# Reshaping a nanobody against an ANTAR domain protein

The target was an ANTAR domain-containing protein from Kribbella steppae, possibly just one domain of it. All structures and binding outcomes here were estimated by computation, and none has been measured.

Target sequence: MTVDDHGGSDRQPDDELDHPLVDSRETAALREQATEVLARYHQIELAEAAMLLFVLAEYRDCSVDALAVEVLRKAAARRATPDEPAS

Starting nanobody: QVQLQESGGGLVQPGGSLRLSCAASGFTYDFKIVGWFRQAPGKEREFVAASFERTGKENYADSVKGRFTISTDNAKNTVYLQMNSLNSGDTAVYYCAAAEFYEEQDGSPHFKFYWGQGTQVTVSS

Predicted starting complex, target first:
Amino acid sequence: MTVDDHGGSDRQPDDELDHPLVDSRETAALREQATEVLARYHQIELAEAAMLLFVLAEYRDCSVDALAVEVLRKAAARRATPDEPAS
Amino acid sequence: QVQLQESGGGLVQPGGSLRLSCAASGFTYDFKIVGWFRQAPGKEREFVAASFERTGKENYADSVKGRFTISTDNAKNTVYLQMNSLNSGDTAVYYCAAAEFYEEQDGSPHFKFYWGQGTQVTVSS
Repeated sequence: MTVDDHGGSDRQPDDELDHPLVDSRETAALREQATEVLARYHQIELAEAAMLLFVLAEYRDCSVDALAVEVLRKAAARRATPDEPAS
Repeated sequence: QVQLQESGGGLVQPGGSLRLSCAASGFTYDFKIVGWFRQAPGKEREFVAASFERTGKENYADSVKGRFTISTDNAKNTVYLQMNSLNSGDTAVYYCAAAEFYEEQDGSPHFKFYWGQGTQVTVSS
């Protein structure tokens, strides 16, 4: 479970950046990358990880894109840990 | 035990419509999602649509937005996928899928995933 941080600091306000420059291709890429991270971390199939991403976003009451960003951020932090296992 | 039973697949012409059904029951936890995935020959299973029972919130893959609609009938414990404006790219085995999520008292997360048997949808002229 990548929801290892129960703090609300990962939650983005729903003040969606209101930026016309955010396109669906960029957000789809973020979701795909987060899905791959979840699949590796939990040792589950990509389809199951995609489902997990939506479940976690709903549980945290945030957008799927915001959760995807947080998943990627935590993955980068784990890579900085010297003894992080590959799983 | 969680049980998922799919129906409604078949052969349809381009531009046609089908409605898939998934009878879904036996869940233990309150926080769950039911949805649809599909797998075309030689490809990975991909997400299509999902619905949360508690909130009714719906999520769709970009490739099906505006054409597919997920809905639920809680009285029948059934999730539907209405598929309109079908094209050859929609040919696949469609799976009903479910996930349960809960946290233990110490914050440890738990997930369980369930899959139906699959129903074939073929879009052909």

The starting design lay across a helical stretch of the target, with framework residues and CDR loops gathered around target Met51, Phe54 and Val55 (numbering is sequential along each chain). CDR3 reached target Leu52, Leu56 and Tyr59. At the edges, the nanobody's Lys57 and Asp62 formed salt bridges with target Glu58 and Arg31, respectively. Every mutation below was made in the nanobody.

1. With Ala99 to Met in place in CDR3, predicted binding stayed about level. Alanine had touched only target Met51, while methionine also reached Leu52 and Val55. Elsewhere, the nanobody's Phe31 lost some packing and its Glu103 lost a hydrogen bond to target Tyr59, which may have cancelled the gain. The starting design was kept.

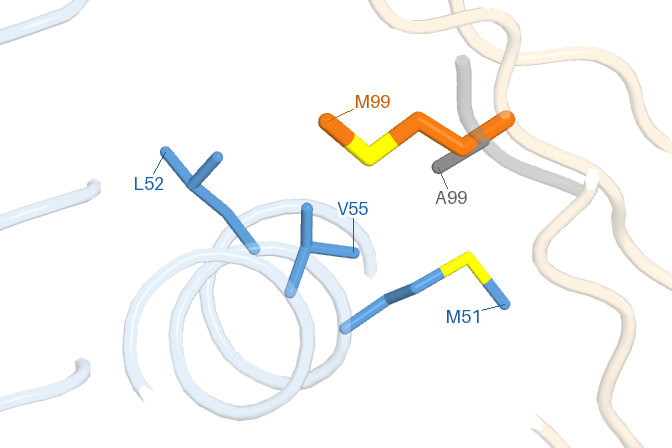
Ala99 to Met beside target Met51, Leu52 and Val55, with the old side chain gray, the new one orange and target residues blue. Here and below, any dashes link polar atoms that lie close in one sampled model; the text goes by what most predictions agree on, which may be fewer bonds.

2. The Phe111 to Asn variant's predicted engagement with the target faded. This CDR3 phenylalanine had rested on target Leu52 and Leu56, and asparagine kept only Leu52. A small polar amide was probably a poor cover for these leucines, so Phe111 stayed.

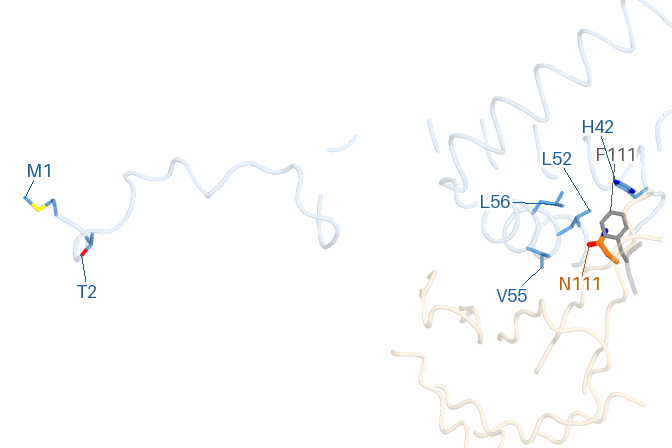
Phe111 to Asn, with target His42, Leu52, Val55 and Leu56.

3. Against the best design so far, the Ala99 to Arg variant won on predicted affinity. Arginine packed on target Val55 instead of Met51, and the nanobody shifted. Its Val34 met target Met51, its Phe52 reached target Ala57, and its Glu53 made a backbone hydrogen bond to target Glu58, while Phe31 lost its contacts. The gain may have owed more to the new pose than to arginine's charge. Arg99 was carried forward.

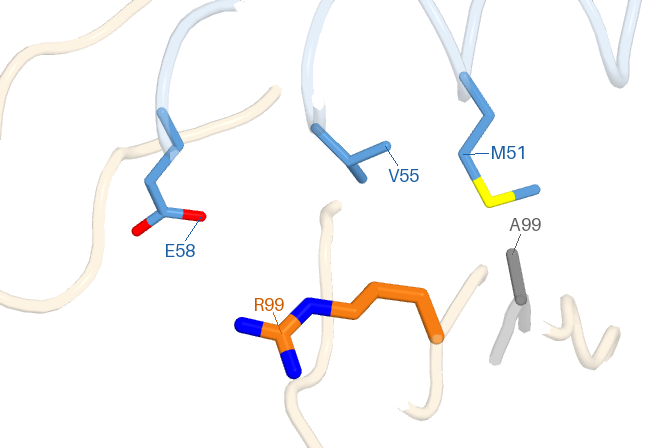
Ala99 to Arg, with target Met51, Val55 and Glu58.

4. As far as binding the target went, Ile33 to Thr in CDR1 together with Glu58 to Thr in CDR2 was predicted to be severely detrimental. No reliable bound arrangement emerged. Neither original residue had been in steady contact with the target in the current pose, so the contacts did not explain the result. Both mutations were dropped.

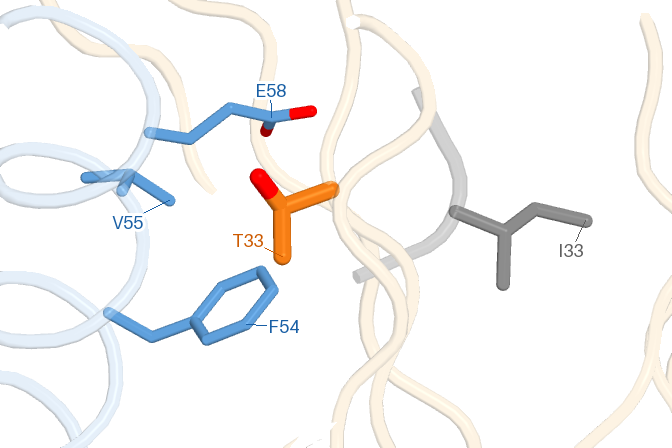
Ile33 to Thr, laid onto the earlier design's pose, with target Phe54, Val55 and Glu58.

5. Introducing Phe52 to Asn and Lys57 to Arg, both in CDR2, gave an improvement in predicted binding. Asparagine gave up the ring's packing on target Phe54 and Ala57 but hydrogen-bonded to target Glu58. Lysine had only grazed target Ser63, whereas arginine lay against Phe54 and formed salt bridges with target Glu58 and Asp61. The pose moved again, bringing the nanobody's Phe31 and Ile33 back onto the target. Polar partners plausibly suited this acidic patch, though neither mutation could be credited alone. Both were kept.

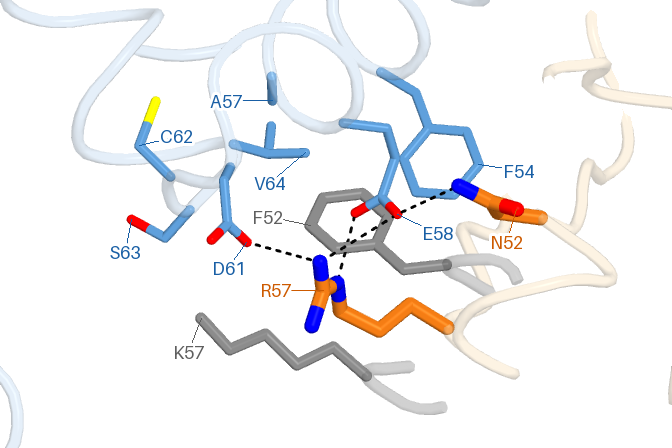
Phe52 to Asn and Lys57 to Arg, with target Phe54, Ala57, Glu58 and Asp61.

6. With Ile33 to Thr in place on its own, predicted binding fell sharply. Isoleucine now sat against target Met51, Phe54, Val55 and Glu58. Threonine kept all but Glu58, and the nanobody's Phe31 lost target Tyr59. That modest change in contacts suggested a deeper cost, perhaps from putting a hydroxyl in the hydrophobic center of the interface. Ile33 stayed.

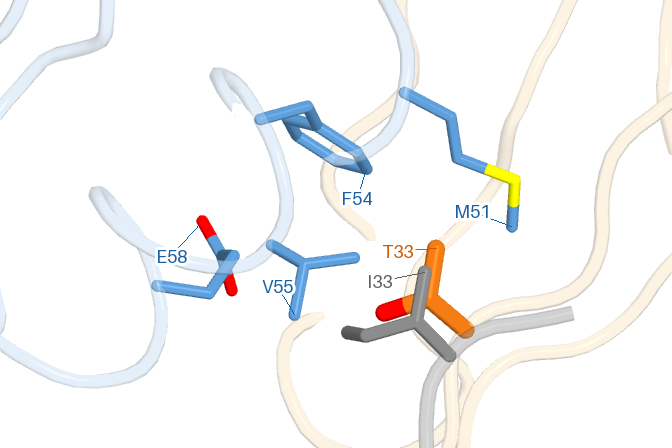
Ile33 to Thr, with target Met51, Phe54, Val55 and Glu58.

7. Engagement with the target was predicted to fade for the variant combining Ala50 to Met and Glu58 to Ile in CDR2. Methionine added target Met51 to alanine's contact with Phe54, while isoleucine lost the glutamate's faint touch on Phe54. The nanobody shifted, with its Phe31 leaving target Glu58 and Tyr59 and its Ile33 leaving Phe54. Extra bulk may have pushed CDR1 away, but either mutation could have been responsible. Neither was kept.

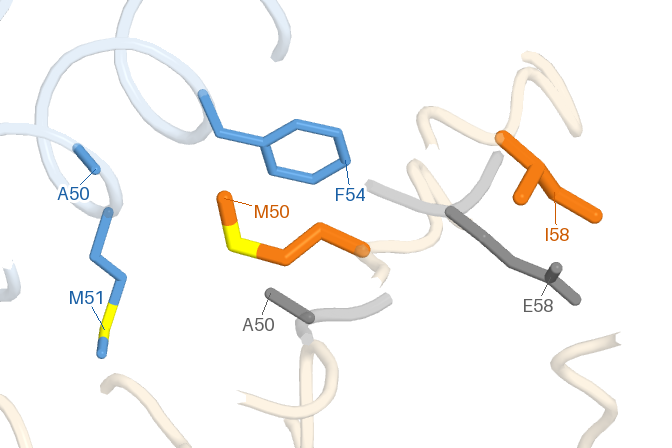
Ala50 to Met and Glu58 to Ile, with target Ala50, Met51 and Phe54.

8. Against the best design so far, the Gly35 to Lys variant lost heavily on predicted affinity. Glycine, at the end of CDR1, had only brushed target Met51, and with lysine there the complex could not be modelled with confidence. A long, charged side chain probably had no room beside that methionine. Gly35 stayed.

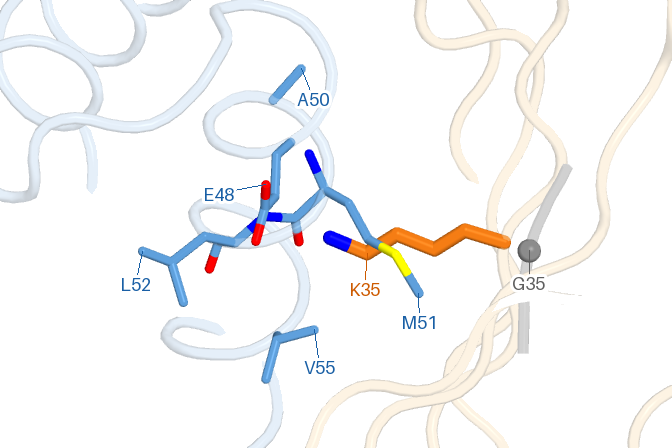
Gly35 to Lys, laid onto the earlier design's pose, with target Glu48, Met51, Leu52 and Val55.

9. For predicted binding, Arg57 to His was roughly neutral. Histidine kept the packing on target Phe54 and Glu58, and a hydrogen bond to Glu58 replaced the salt bridges to Glu58 and Asp61. Packing and hydrogen bonding apparently served about as well as a full positive charge. Arg57 was retained.

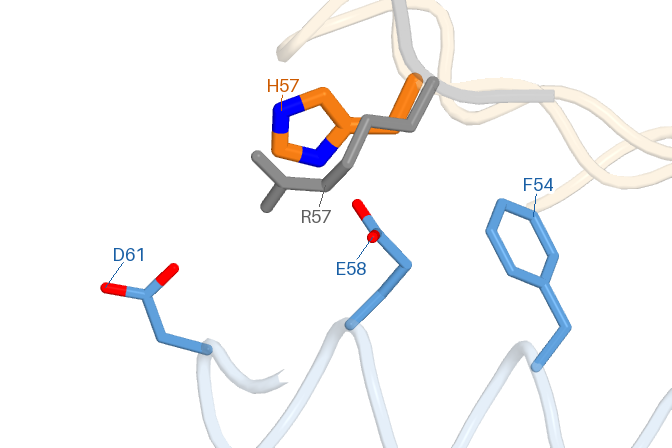
Arg57 to His, with target Phe54, Glu58 and Asp61.

10. Introducing Asn59 to Tyr in CDR2 brought a gain in predicted binding. Asparagine had touched only target Phe54, while tyrosine also reached Arg31 and Val64. The ring likely covered surface that the short amide had left open, and no contacts were lost elsewhere. The tyrosine was carried forward.

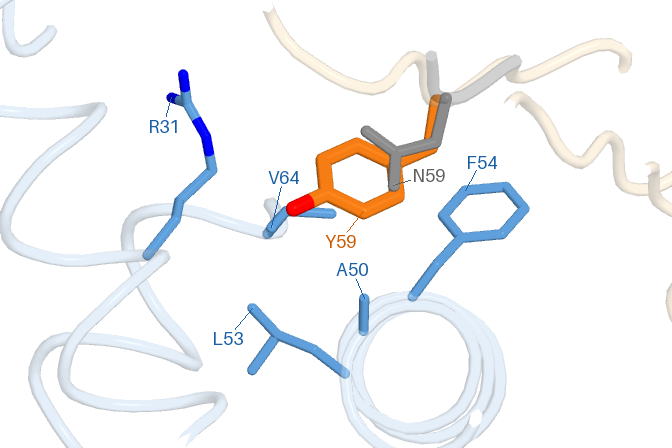
Asn59 to Tyr, with target Arg31, Phe54 and Val64.

11. With Ile33 to Asp and, in CDR3, Phe101 to Tyr in place, predicted binding dropped steeply. Aspartate gave up isoleucine's broad packing and merely skimmed target Met51, and the new tyrosine loosened position 101's contact with target Tyr59. Given step 6, a charge at position 33 was the likelier cause, although the pair was not separated. Both were discarded.

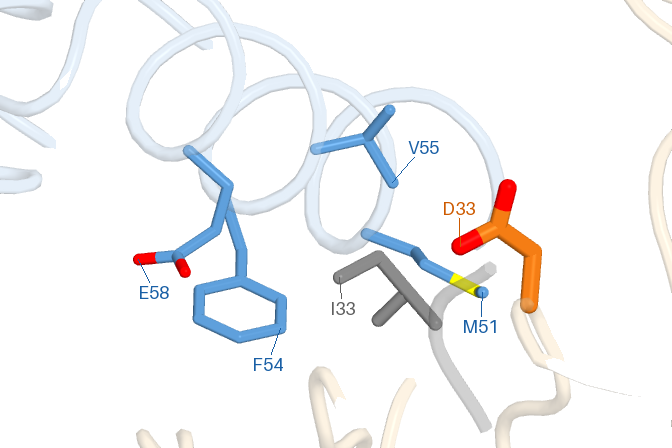
Ile33 to Asp, with target Met51, Phe54, Val55 and Glu58.

12. The Ala50 to Val variant's modelled engagement with the target weakened. Both side chains packed on target Met51 and Phe54, so the contacts offered no clear explanation. Taken with step 7, the result hinted that this spot had little room for anything larger. Ala50 stayed.

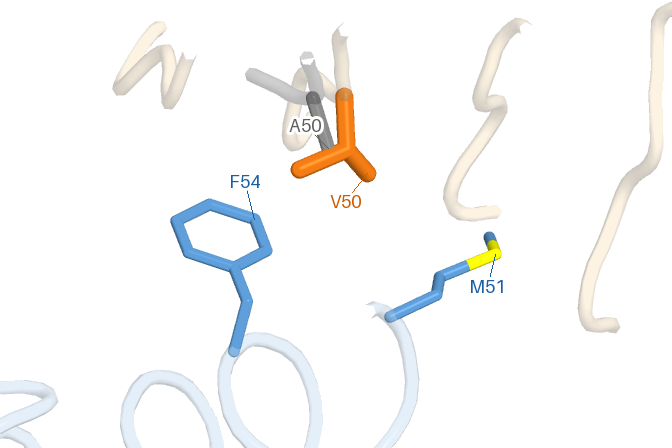
Ala50 to Val, with target Met51 and Phe54.

13. Against the best design so far, the Arg99 to Met variant came out ahead on predicted affinity. Arginine by now had a salt bridge to target Glu48 and packed on Met51, Leu52 and Val55. Methionine lost the bridge but kept the packing, and the nanobody's Phe101 gained target Leu52, Val55 and Leu56. Methionine had made little difference in step 1, so its value probably depended on the pose and mutations acquired since. Met99 was kept.

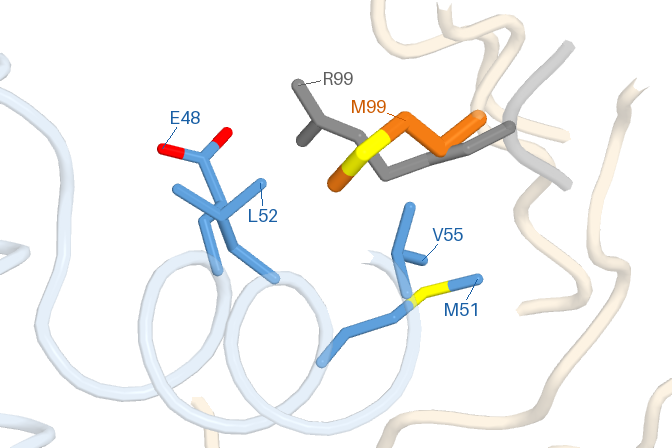
Arg99 to Met, with target Glu48, Met51, Leu52 and Val55.

14. As far as predicted binding went, Phe31 to Thr in CDR1 combined with Met99 to Leu was about neutral. Threonine lost the ring's contacts with target Glu58 and Tyr59, while leucine held Leu52 and Val55 but not Met51. Packing gained by the nanobody's Ile33 and Asn52 may have compensated. The pair was not adopted.

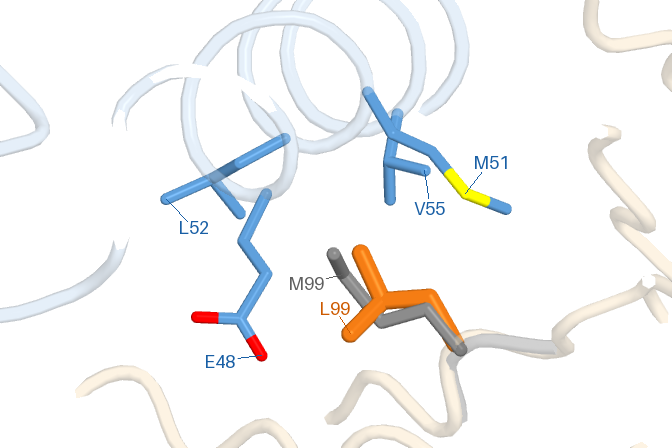
Met99 to Leu, with target Glu48, Met51, Leu52 and Val55.

15. Introducing Ala98 to Trp in CDR3 produced no real shift in predicted binding. Alanine had just grazed target Met51, and tryptophan made no lasting contact, suggesting that it pointed away from the interface. Ala98 stayed.

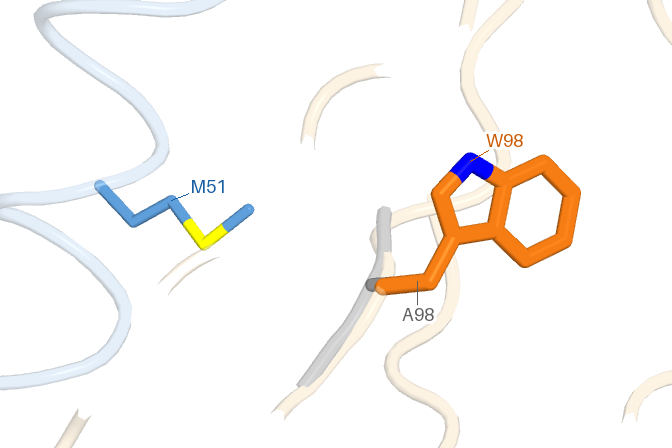
Ala98 to Trp, with target Met51.

16. With Asn52 to Ser in place, predicted binding held about steady. Serine preserved the hydrogen bond and packing with target Glu58 and also touched Phe54. Either small polar side chain seemed able to do the job, and Asn52 was retained.

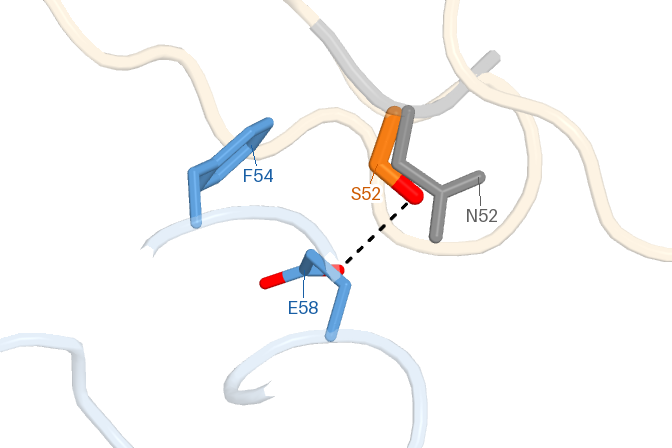
Asn52 to Ser, with target Phe54 and Glu58.

The best design overall came from step 13. It differed from the start by Phe52 to Asn, Lys57 to Arg, Asn59 to Tyr and Ala99 to Met. It had a confidently modelled interface and was predicted to bind far better than the starting nanobody.

Final nanobody: QVQLQESGGGLVQPGGSLRLSCAASGFTYDFKIVGWFRQAPGKEREFVAASNERTGREYYADSVKGRFTISTDNAKNTVYLQMNSLNSGDTAVYYCAAMEFYEEQDGSPHFKFYWGQGTQVTVSS

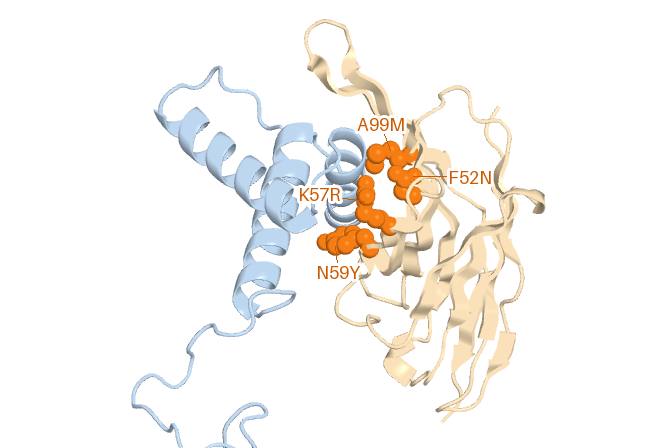
The final complex, with the target pale blue, the nanobody pale orange and the side chains that differ from the start as orange spheres.

For this target, the predictions favored a hydrophobic cover over Met51, Leu52, Phe54, Val55 and Leu56. On the nanobody, that meant isoleucine at 33, methionine at 99 once CDR2 had changed, and phenylalanine at 111, supported by the aromatic residues at 37, 47, 101 and 113. Around that center, they favored tyrosine at 59 to span target Arg31, Phe54 and Val64, and hydrogen-bond donors facing target Glu58: asparagine or serine at 52, and arginine or histidine at 57.

The predictions argued against polar replacements at nanobody positions 33 and 111, and against enlarging its Gly35 or Ala50. Salt bridges were not always needed, since those at 57 and 99 could be given up without a predicted loss when the replacement still packed against the target.